The binder covered a surface of a thioesterase domain-containing protein from Bacteroidota that comprised an exposed helical stretch, the turn beyond it, a neighbouring strand and the N-terminal segment.

Target sequence: MDEKSMKPNIGDALGIEVLEVKADRVSGRMPVDSRTHQPYGLLHGGASVVLAETLGSVGSHFLVAPEGKQAVGIEVNANHVRGVRSGWVHGEAVLQHKGGKLHVWNITIVDDKERLICTSRLTVMIVSGPEKKSHA

Starting binder, a 92-residue minibinder: SREELRRALRAELERIAETSEDEFVAEVARGFLRNPRFRRAAKRAKSPEEFVKRMARKLLGGLYPLPKELREKMEREVAEVIRLFFELAELD

In silico complex, binder last:
């Protein structure tokens, strides 16, 4: 909807931008600055996990919301293989498995020089879209 | 007549489902035509405005944060599909 309808959220707080959404891939980016730093000025690995989860979750929602279903992330893992101090990180989620009950996404996050920063996998549970159910 | 209007609204939703250049909008129209949960939701709505707002939130909220122009375009197109569907459901 519009931004006035959305509650404050971690994606906005970290400056995450989803850039392209297709049936089998989603791309986005996240700034590397004080919003996403760990205390010593490197990109926080947890911020990368938020980016990864956001991209895969958007992809699953794109696929199932028109069917009246909802997507809930239920497992995410990540390997952080290179530090970044400034600029942007760029993520791409690629659909690996599309089932009726589960989607699996692989997410690759690179820096501005396209060096690998993080590799991640997200498992998304697909649930029926009841009118009163919570996403929690 | 009521029946003629119902057929026209359904035909317009079918046209959107078949011809929209936006894959998401087309899938939303198809979903409204095929899934009875949306008709049940429309019957429980307190007003057309409440239904459009709630359904747009459910359909588009998980795509946030999209670039502003893309989101605004999708919001307009999805809202139109929702309004057409609500009118169709009222005639049932």
């Amino acid at each position: 909807m519009d931004e006035k309808s959305m509650k404050p959220n971690i994606g906005d707080a970290l400056g995450i931008e989803v850039l392209e959404v297709k049936a089998d891939r989603v791309s986005g980016r996240m700034p590397v600055d004080s919003r996403t730093h760990q205390p010593y000025g490197l990109l926080h690995g947890g911020a990368s996990v938020v980016l990864a989860e956001t991209l895969g979750s958007v992809g699953s929602h794109f696929l199932v919301a028109p069917e009246g279903k909802q997507a809930v992330g239920i497992e995410v893992n990540a390997n952080h293989v290179r530090g970044v101090r400034s600029g942007w990180v760029h993520g791409e989620a690629v659909l690996q498995h599309k089932g009726g009950k589960l989607h699996v996404w692989n997410i690759t996050i690179v820096d501005d020089k396209e060096r690998l920063i993080c590799t991640s996998r997200l498992t998304v549970m697909i649930v029926s879209g009841p009118e009163k159910k919570s996403h929690a | 007549s009521r029946e003629e209007l119902r057929r026209a609204l359904r035909a317009e939703l079918e046209r959107i489902a078949e011809t929209s250049e936006d894959e998401f909008v087309a899938e939303v129209a198809r979903g409204f035509l095929r899934n009875p949960r949306f008709r049940r939701a429309a019957k429980r709505a307190k007003s057309p405005e409440e239904f459009v707002k709630r359904m747009a939130r459910k359909l588009l909220g998980g795509l946030y944060p999209l670039p502003k122009e893309l989101r605004e375009k999708m919001e307009r197109e999805v809202a139109e599909v929702i309004r057409l569907f609500f009118e169709l459901a009222e005639l049932d």

All structures and binding effects described here came from computation, not experiment. Initially, the binder's second to fourth helices lay over the target between His61 and Gly68, while its following loop and fifth helix reached target Val18 and the N-terminal segment. Each mutant of the binder was compared with the reference, the best design up to that point, beginning with the starting binder.

## Mutant 1: F38W

Carrying F38W, the binder was predicted to bind about as well as the reference. Binder Phe38, in helix 3, had rested against target Glu67 and Gly68. Tryptophan kept the Gly68 contact and hydrogen-bonded to the target's Pro66 backbone, but binder Lys58 lost its backbone hydrogen bond to target His61. Gains and losses may have cancelled, and the replacement was not retained.

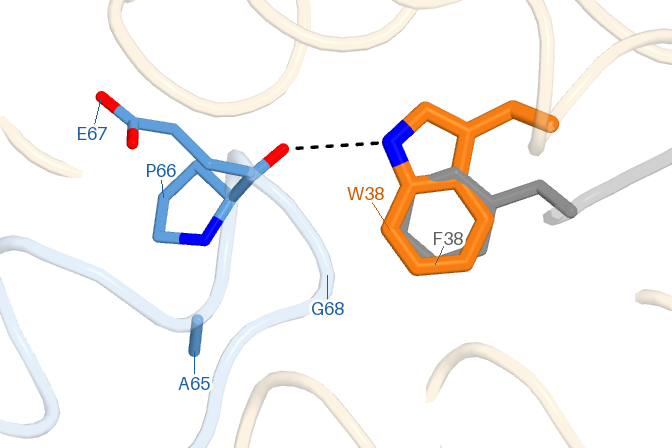
F38W near target Ala65, Pro66, Glu67 and Gly68, with the old side chain gray, the new one orange and target residues blue. Only one of the repeated predictions is pictured each time, with dashes for its possible hydrogen bonds; a bond that most other predictions lack is treated as absent in the text.

## Mutant 2: F24W

Were the binder to take on F24W, the predicted result would be a loss of binding. Binder Phe24, in helix 2, had lain against target Phe62 and Pro66. The larger indole may have fitted this nonpolar patch poorly, although the mutant could not be placed reliably on the target.

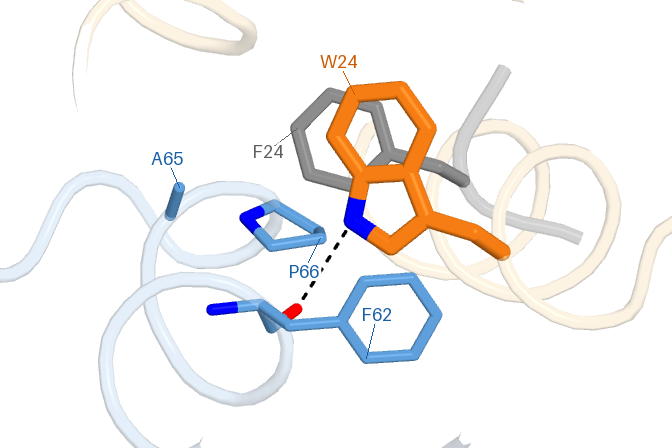
F24W near target Phe62, Ala65 and Pro66.

## Mutant 3: R37K/G62H

With R37K/G62H, the complex was expected to form far less readily. Binder Arg37 had touched target Gly68 and hydrogen-bonded to its backbone, while binder Gly62, in helix 4, had only grazed target Val58 and His61. The mutant's position was uncertain, and the shorter lysine and the added imidazole could not be judged separately.

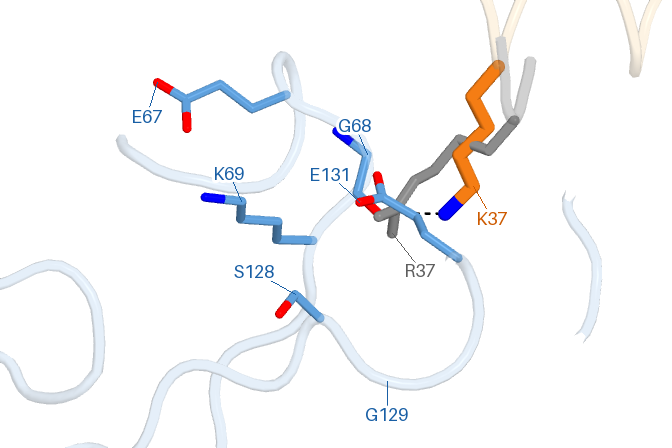
R37K near target Glu67, Gly68, Lys69 and Glu131.

## Mutant 4: K53I/G62E

For the K53I/G62E variant, predicted binding deteriorated sharply. Binder Lys53 had only brushed target Met1, so neither replacement removed a substantial contact. Glutamate may have been crowded beside target His61, but no dependable arrangement emerged and the effect of isoleucine was not isolated.

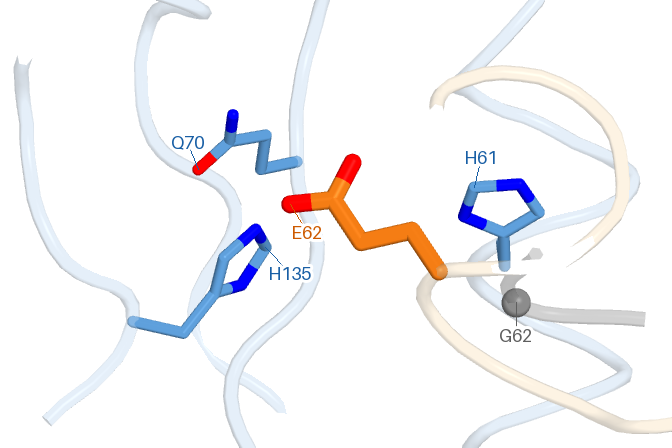
G62E laid onto the earlier design's pose, near target His61, Gln70 and His135.

## Mutant 5: R71K

The computed consequence of R71K was essentially preserved binding. Binder Arg71, in helix 5, had formed a salt bridge with target Glu3, whereas lysine merely skimmed target Met6. This peripheral ion pair therefore appeared to contribute little. The reference stayed unchanged.

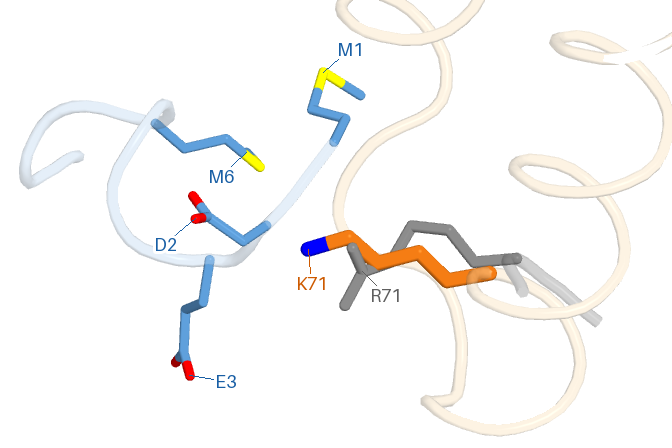
R71K near target Met1, Asp2, Glu3 and Met6.

## Mutant 6: F24M

The binder with F24M was expected to bind far less avidly than the reference. Methionine is nonpolar but lacks the flat, rigid ring that had met target Phe62 and Pro66. Although the mutant's placement was unreliable, the outcome suggested that hydrophobicity alone was insufficient here.

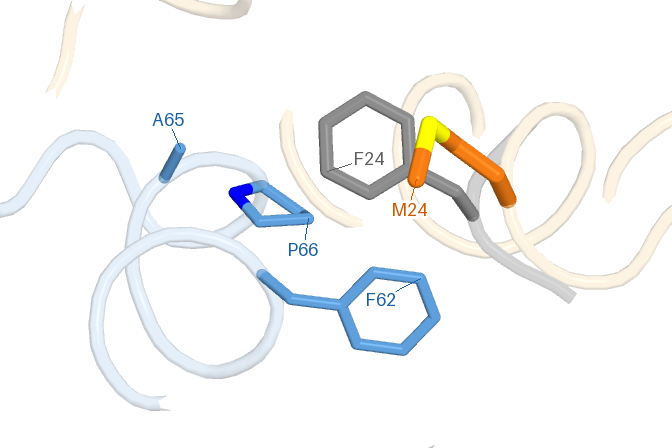
F24M laid onto the earlier design's pose, near target Phe62, Ala65 and Pro66.

## Mutant 7: L59V

Carrying L59V, the design was probably a much weaker binder than the reference. Binder Leu59, in helix 4, had contacted target Ala65 and hydrogen-bonded through its backbone to target His61. Valine, shorter and less suited to helices, may have compromised both interactions, though the modelled complex was too uncertain to show this.

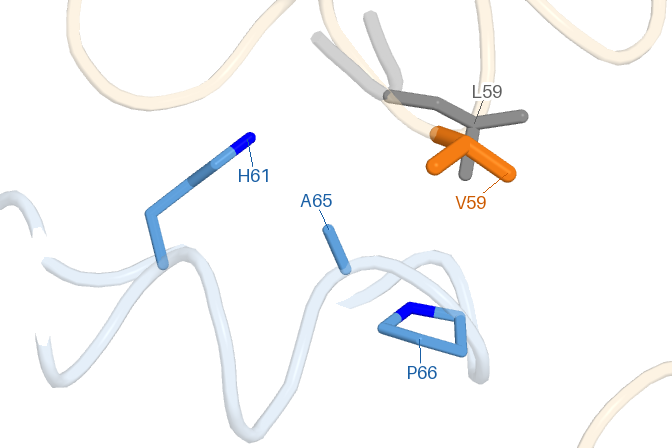
L59V near target His61, Ala65 and Pro66.

## Mutant 8: Y64K

Were the binder to acquire Y64K, the expected result would be weaker binding. Binder Tyr64, in the loop after helix 4, had nestled against target Met6, Asn9 and Asp12 and hydrogen-bonded to Asp12. Lysine could in principle pair with that aspartate, but apparently could not substitute for the phenolic ring. Its contacts remained undetermined.

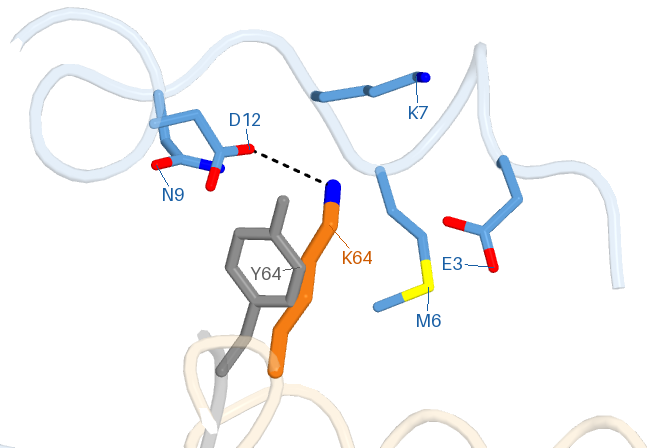
Y64K near target Glu3, Met6, Lys7, Asn9 and Asp12.

## Mutant 9: V28L

With V28L, the complex was predicted to form much less readily. Binder Val28 had sat against target Pro66, alongside binder Phe24 and Glu27. The longer leucine may have overfilled this space, an inference made without a trustworthy model of the mutant complex.

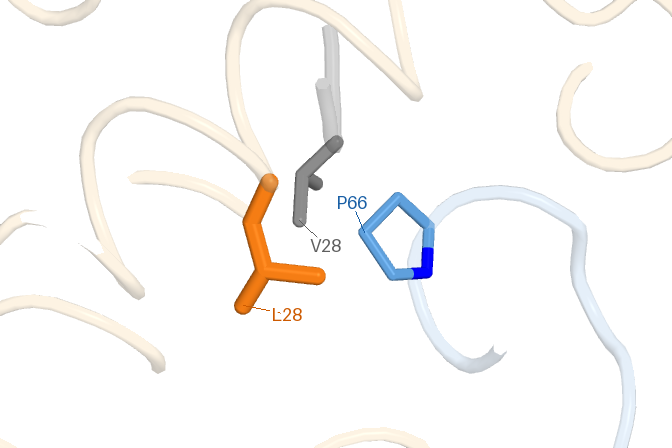
V28L near target Pro66.

## Mutant 10: F24Q/A56H

For the F24Q/A56H variant, computed binding deteriorated greatly. Glutamine put a polar amide in place of the ring facing target Phe62 and Pro66, and histidine enlarged binder Ala56, which had touched target Met1. Either could have been responsible, and no convincing binding mode was found.

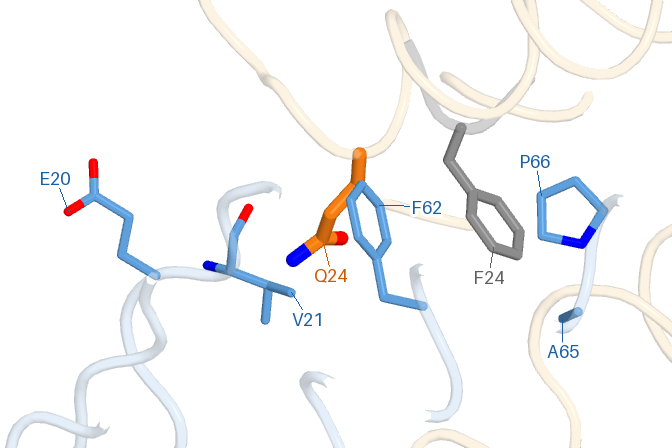
F24Q near target Glu20, Val21, Phe62, Ala65 and Pro66.

## Mutant 11: G62H

The predicted consequence of G62H was severely weakened binding, again without a reliable placement. Histidine alone thus sufficed for a loss like that of R37K/G62H, leaving the effect of R37K unknown. The slight contact of binder Gly62 with target Val58 and His61 perhaps concealed a lack of room for a side chain.

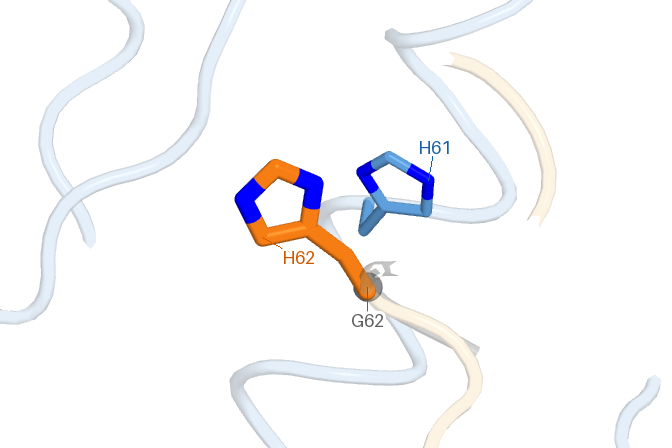
G62H near target His61.

## Mutant 12: L60A

The binder with L60A was predicted to bind much less avidly than the reference, and its position was unresolved. Binder Leu60 had made only glancing contact with target His61, which did not explain so large a loss. The leucine may instead have supported the binder's fold around helix 4.

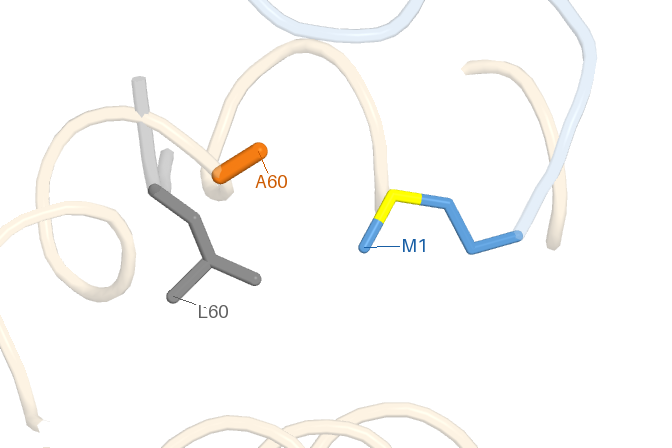
L60A near target Met1.

## Mutant 13: F24Y

Carrying F24Y, the design was probably a stronger binder than the reference. Tyrosine met target Phe62 and Pro66 as phenylalanine had, while binder Pro65 lost contact with target Ile16. These contacts did not account for the gain, but the six-membered ring, preserved here alone among the replacements at this position, seemed to suit the patch. This mutant became the reference.

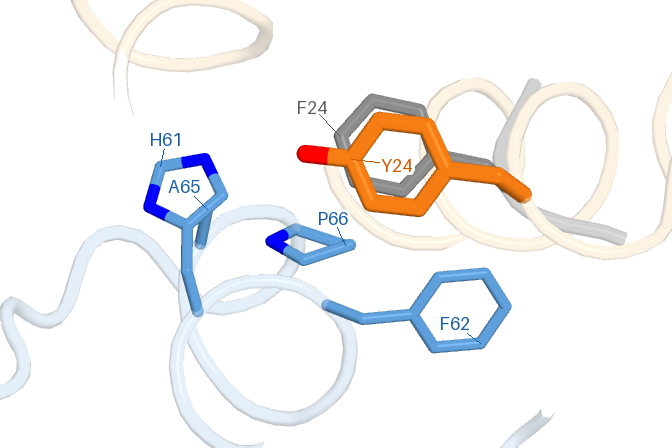
F24Y near target His61, Phe62, Ala65 and Pro66.

## Mutant 14: G62S

Were the binder to take on G62S, the computed result would be a large loss of binding. Even serine was poorly tolerated beside target His61, and the complex could not be modelled with confidence. Together with the histidine and glutamate mutants, this suggested that tight space or backbone geometry called for glycine.

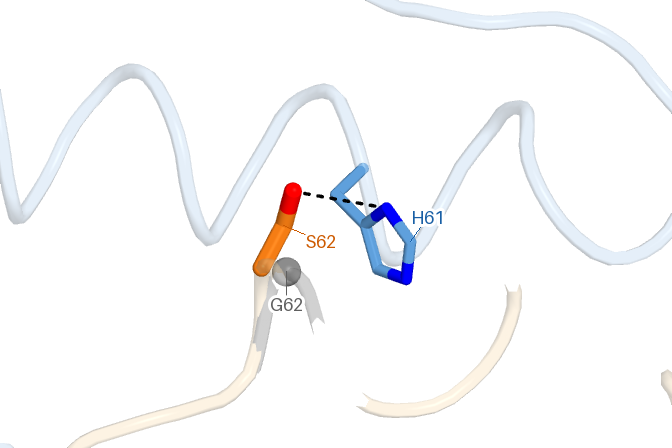
G62S near target His61.

## Mutant 15: E27R

With E27R, the complex was expected to form far more readily. Binder Glu27 had touched only target Pro66, whereas arginine also reached target Phe62. Its long aliphatic stem and flat guanidinium can lie against an aromatic ring, which plausibly explained the gain, as no new salt bridge appeared. The reference now carried F24Y/E27R.

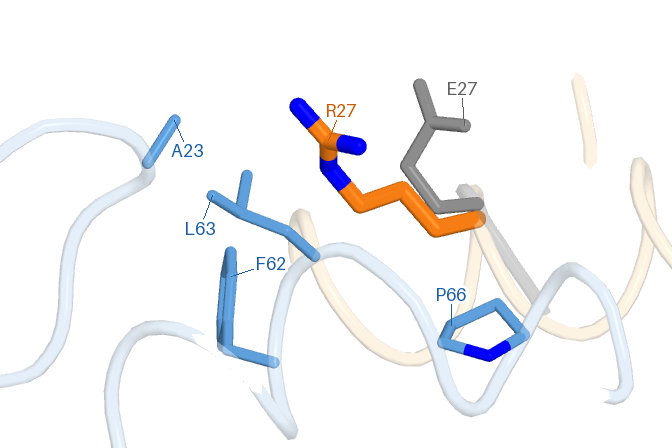
E27R near target Ala23, Phe62, Leu63 and Pro66.

## Mutant 16: F38W/K58F

For the F38W/K58F variant, predicted binding improved. Binder Lys58 had by now only skirted target His61 and Ala65. Phenylalanine lay against target Ala65, Gly68, Gln70 and Pro130, and its backbone hydrogen-bonded to His61. At binder position 38, tryptophan kept the contact with target Gly68 but exchanged Pro66 and Glu67 for Glu131. That glutamate also gained contacts with binder Ala41 and Met55 and a salt bridge with binder Arg54.

The interface thus spread onto the target's C-terminal loop. F38W had been neutral in the starting binder, but K58F was never tested alone, so the gain could be assigned only to the pair. Both replacements entered the reference.

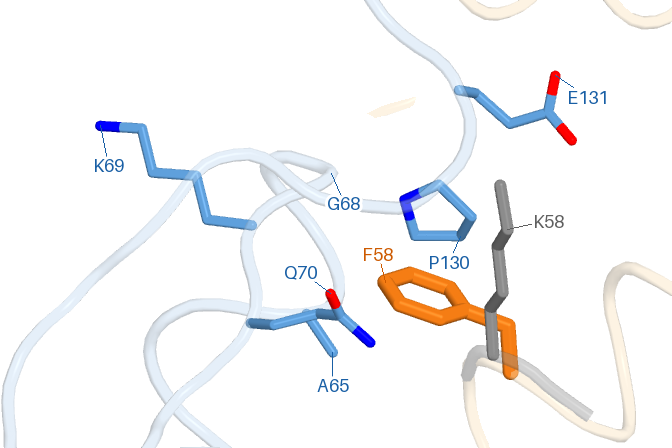
K58F near target Ala65, Gly68, Lys69, Gln70, Pro130 and Glu131.

## Mutant 17: Y24L/F58H

The expected consequence of Y24L/F58H was greatly weakened binding. Binder Leu24 kept target Phe62 but lost Pro66. Binder His58 kept its interactions with target His61 and Ala65 and added a hydrogen bond to the Ala65 backbone, but lost Gly68, Gln70 and Pro130. Binder Trp38, Ala41 and Arg54 also parted from target Glu131.

A new hydrogen bond from binder Glu23 to the target's Ala23 backbone, and contact between binder Leu59 and target Pro66, apparently did not compensate. The effects of the two smaller side chains could not be separated, and neither was retained.

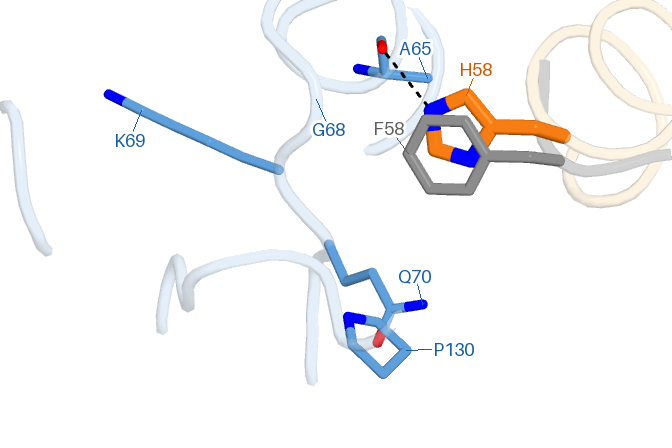
F58H near target Ala65, Gly68, Lys69, Gln70 and Pro130.

## The final design

The best design was mutant 16, carrying F24Y/E27R/F38W/K58F. It had a confidently modelled interface and was predicted to bind far better than the starting binder.

Final sequence: SREELRRALRAELERIAETSEDEYVARVARGFLRNPRWRRAAKRAKSPEEFVKRMARFLLGGLYPLPKELREKMEREVAEVIRLFFELAELD

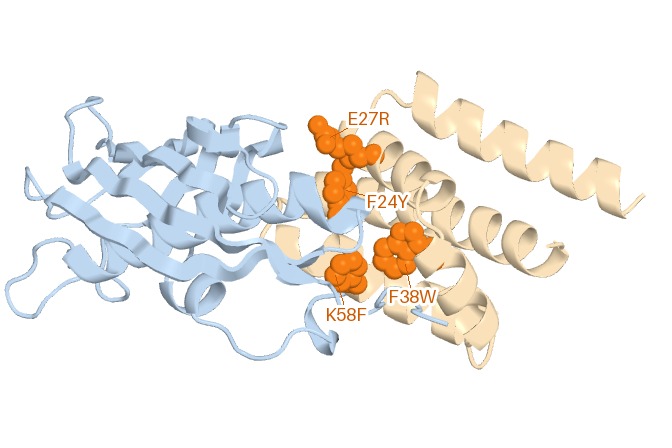
The final complex, with the target pale blue, the binder pale orange and side chains differing from the start as orange spheres.

The predictions favored close coverage of target Phe62 and Pro66 by a six-membered aromatic ring at binder position 24, preferably tyrosine, with arginine at 27 and a compact valine at 28. Near target His61 and Ala65, they favored leucine at binder positions 59 and 60 and glycine at 62. Binder Trp38 and Phe58 together extended the interface to target Pro130 and Glu131, with binder Arg44 and Arg54 pairing with the glutamate. Binder Tyr64 was preferred to lysine against target Met6 and Asp12, whereas the salt bridge to target Glu3 seemed dispensable.

The predictions argued against tryptophan or a nonaromatic side chain at binder position 24, a longer side chain at 28, shorter ones at 59 or 60, and every side chain tried at 62.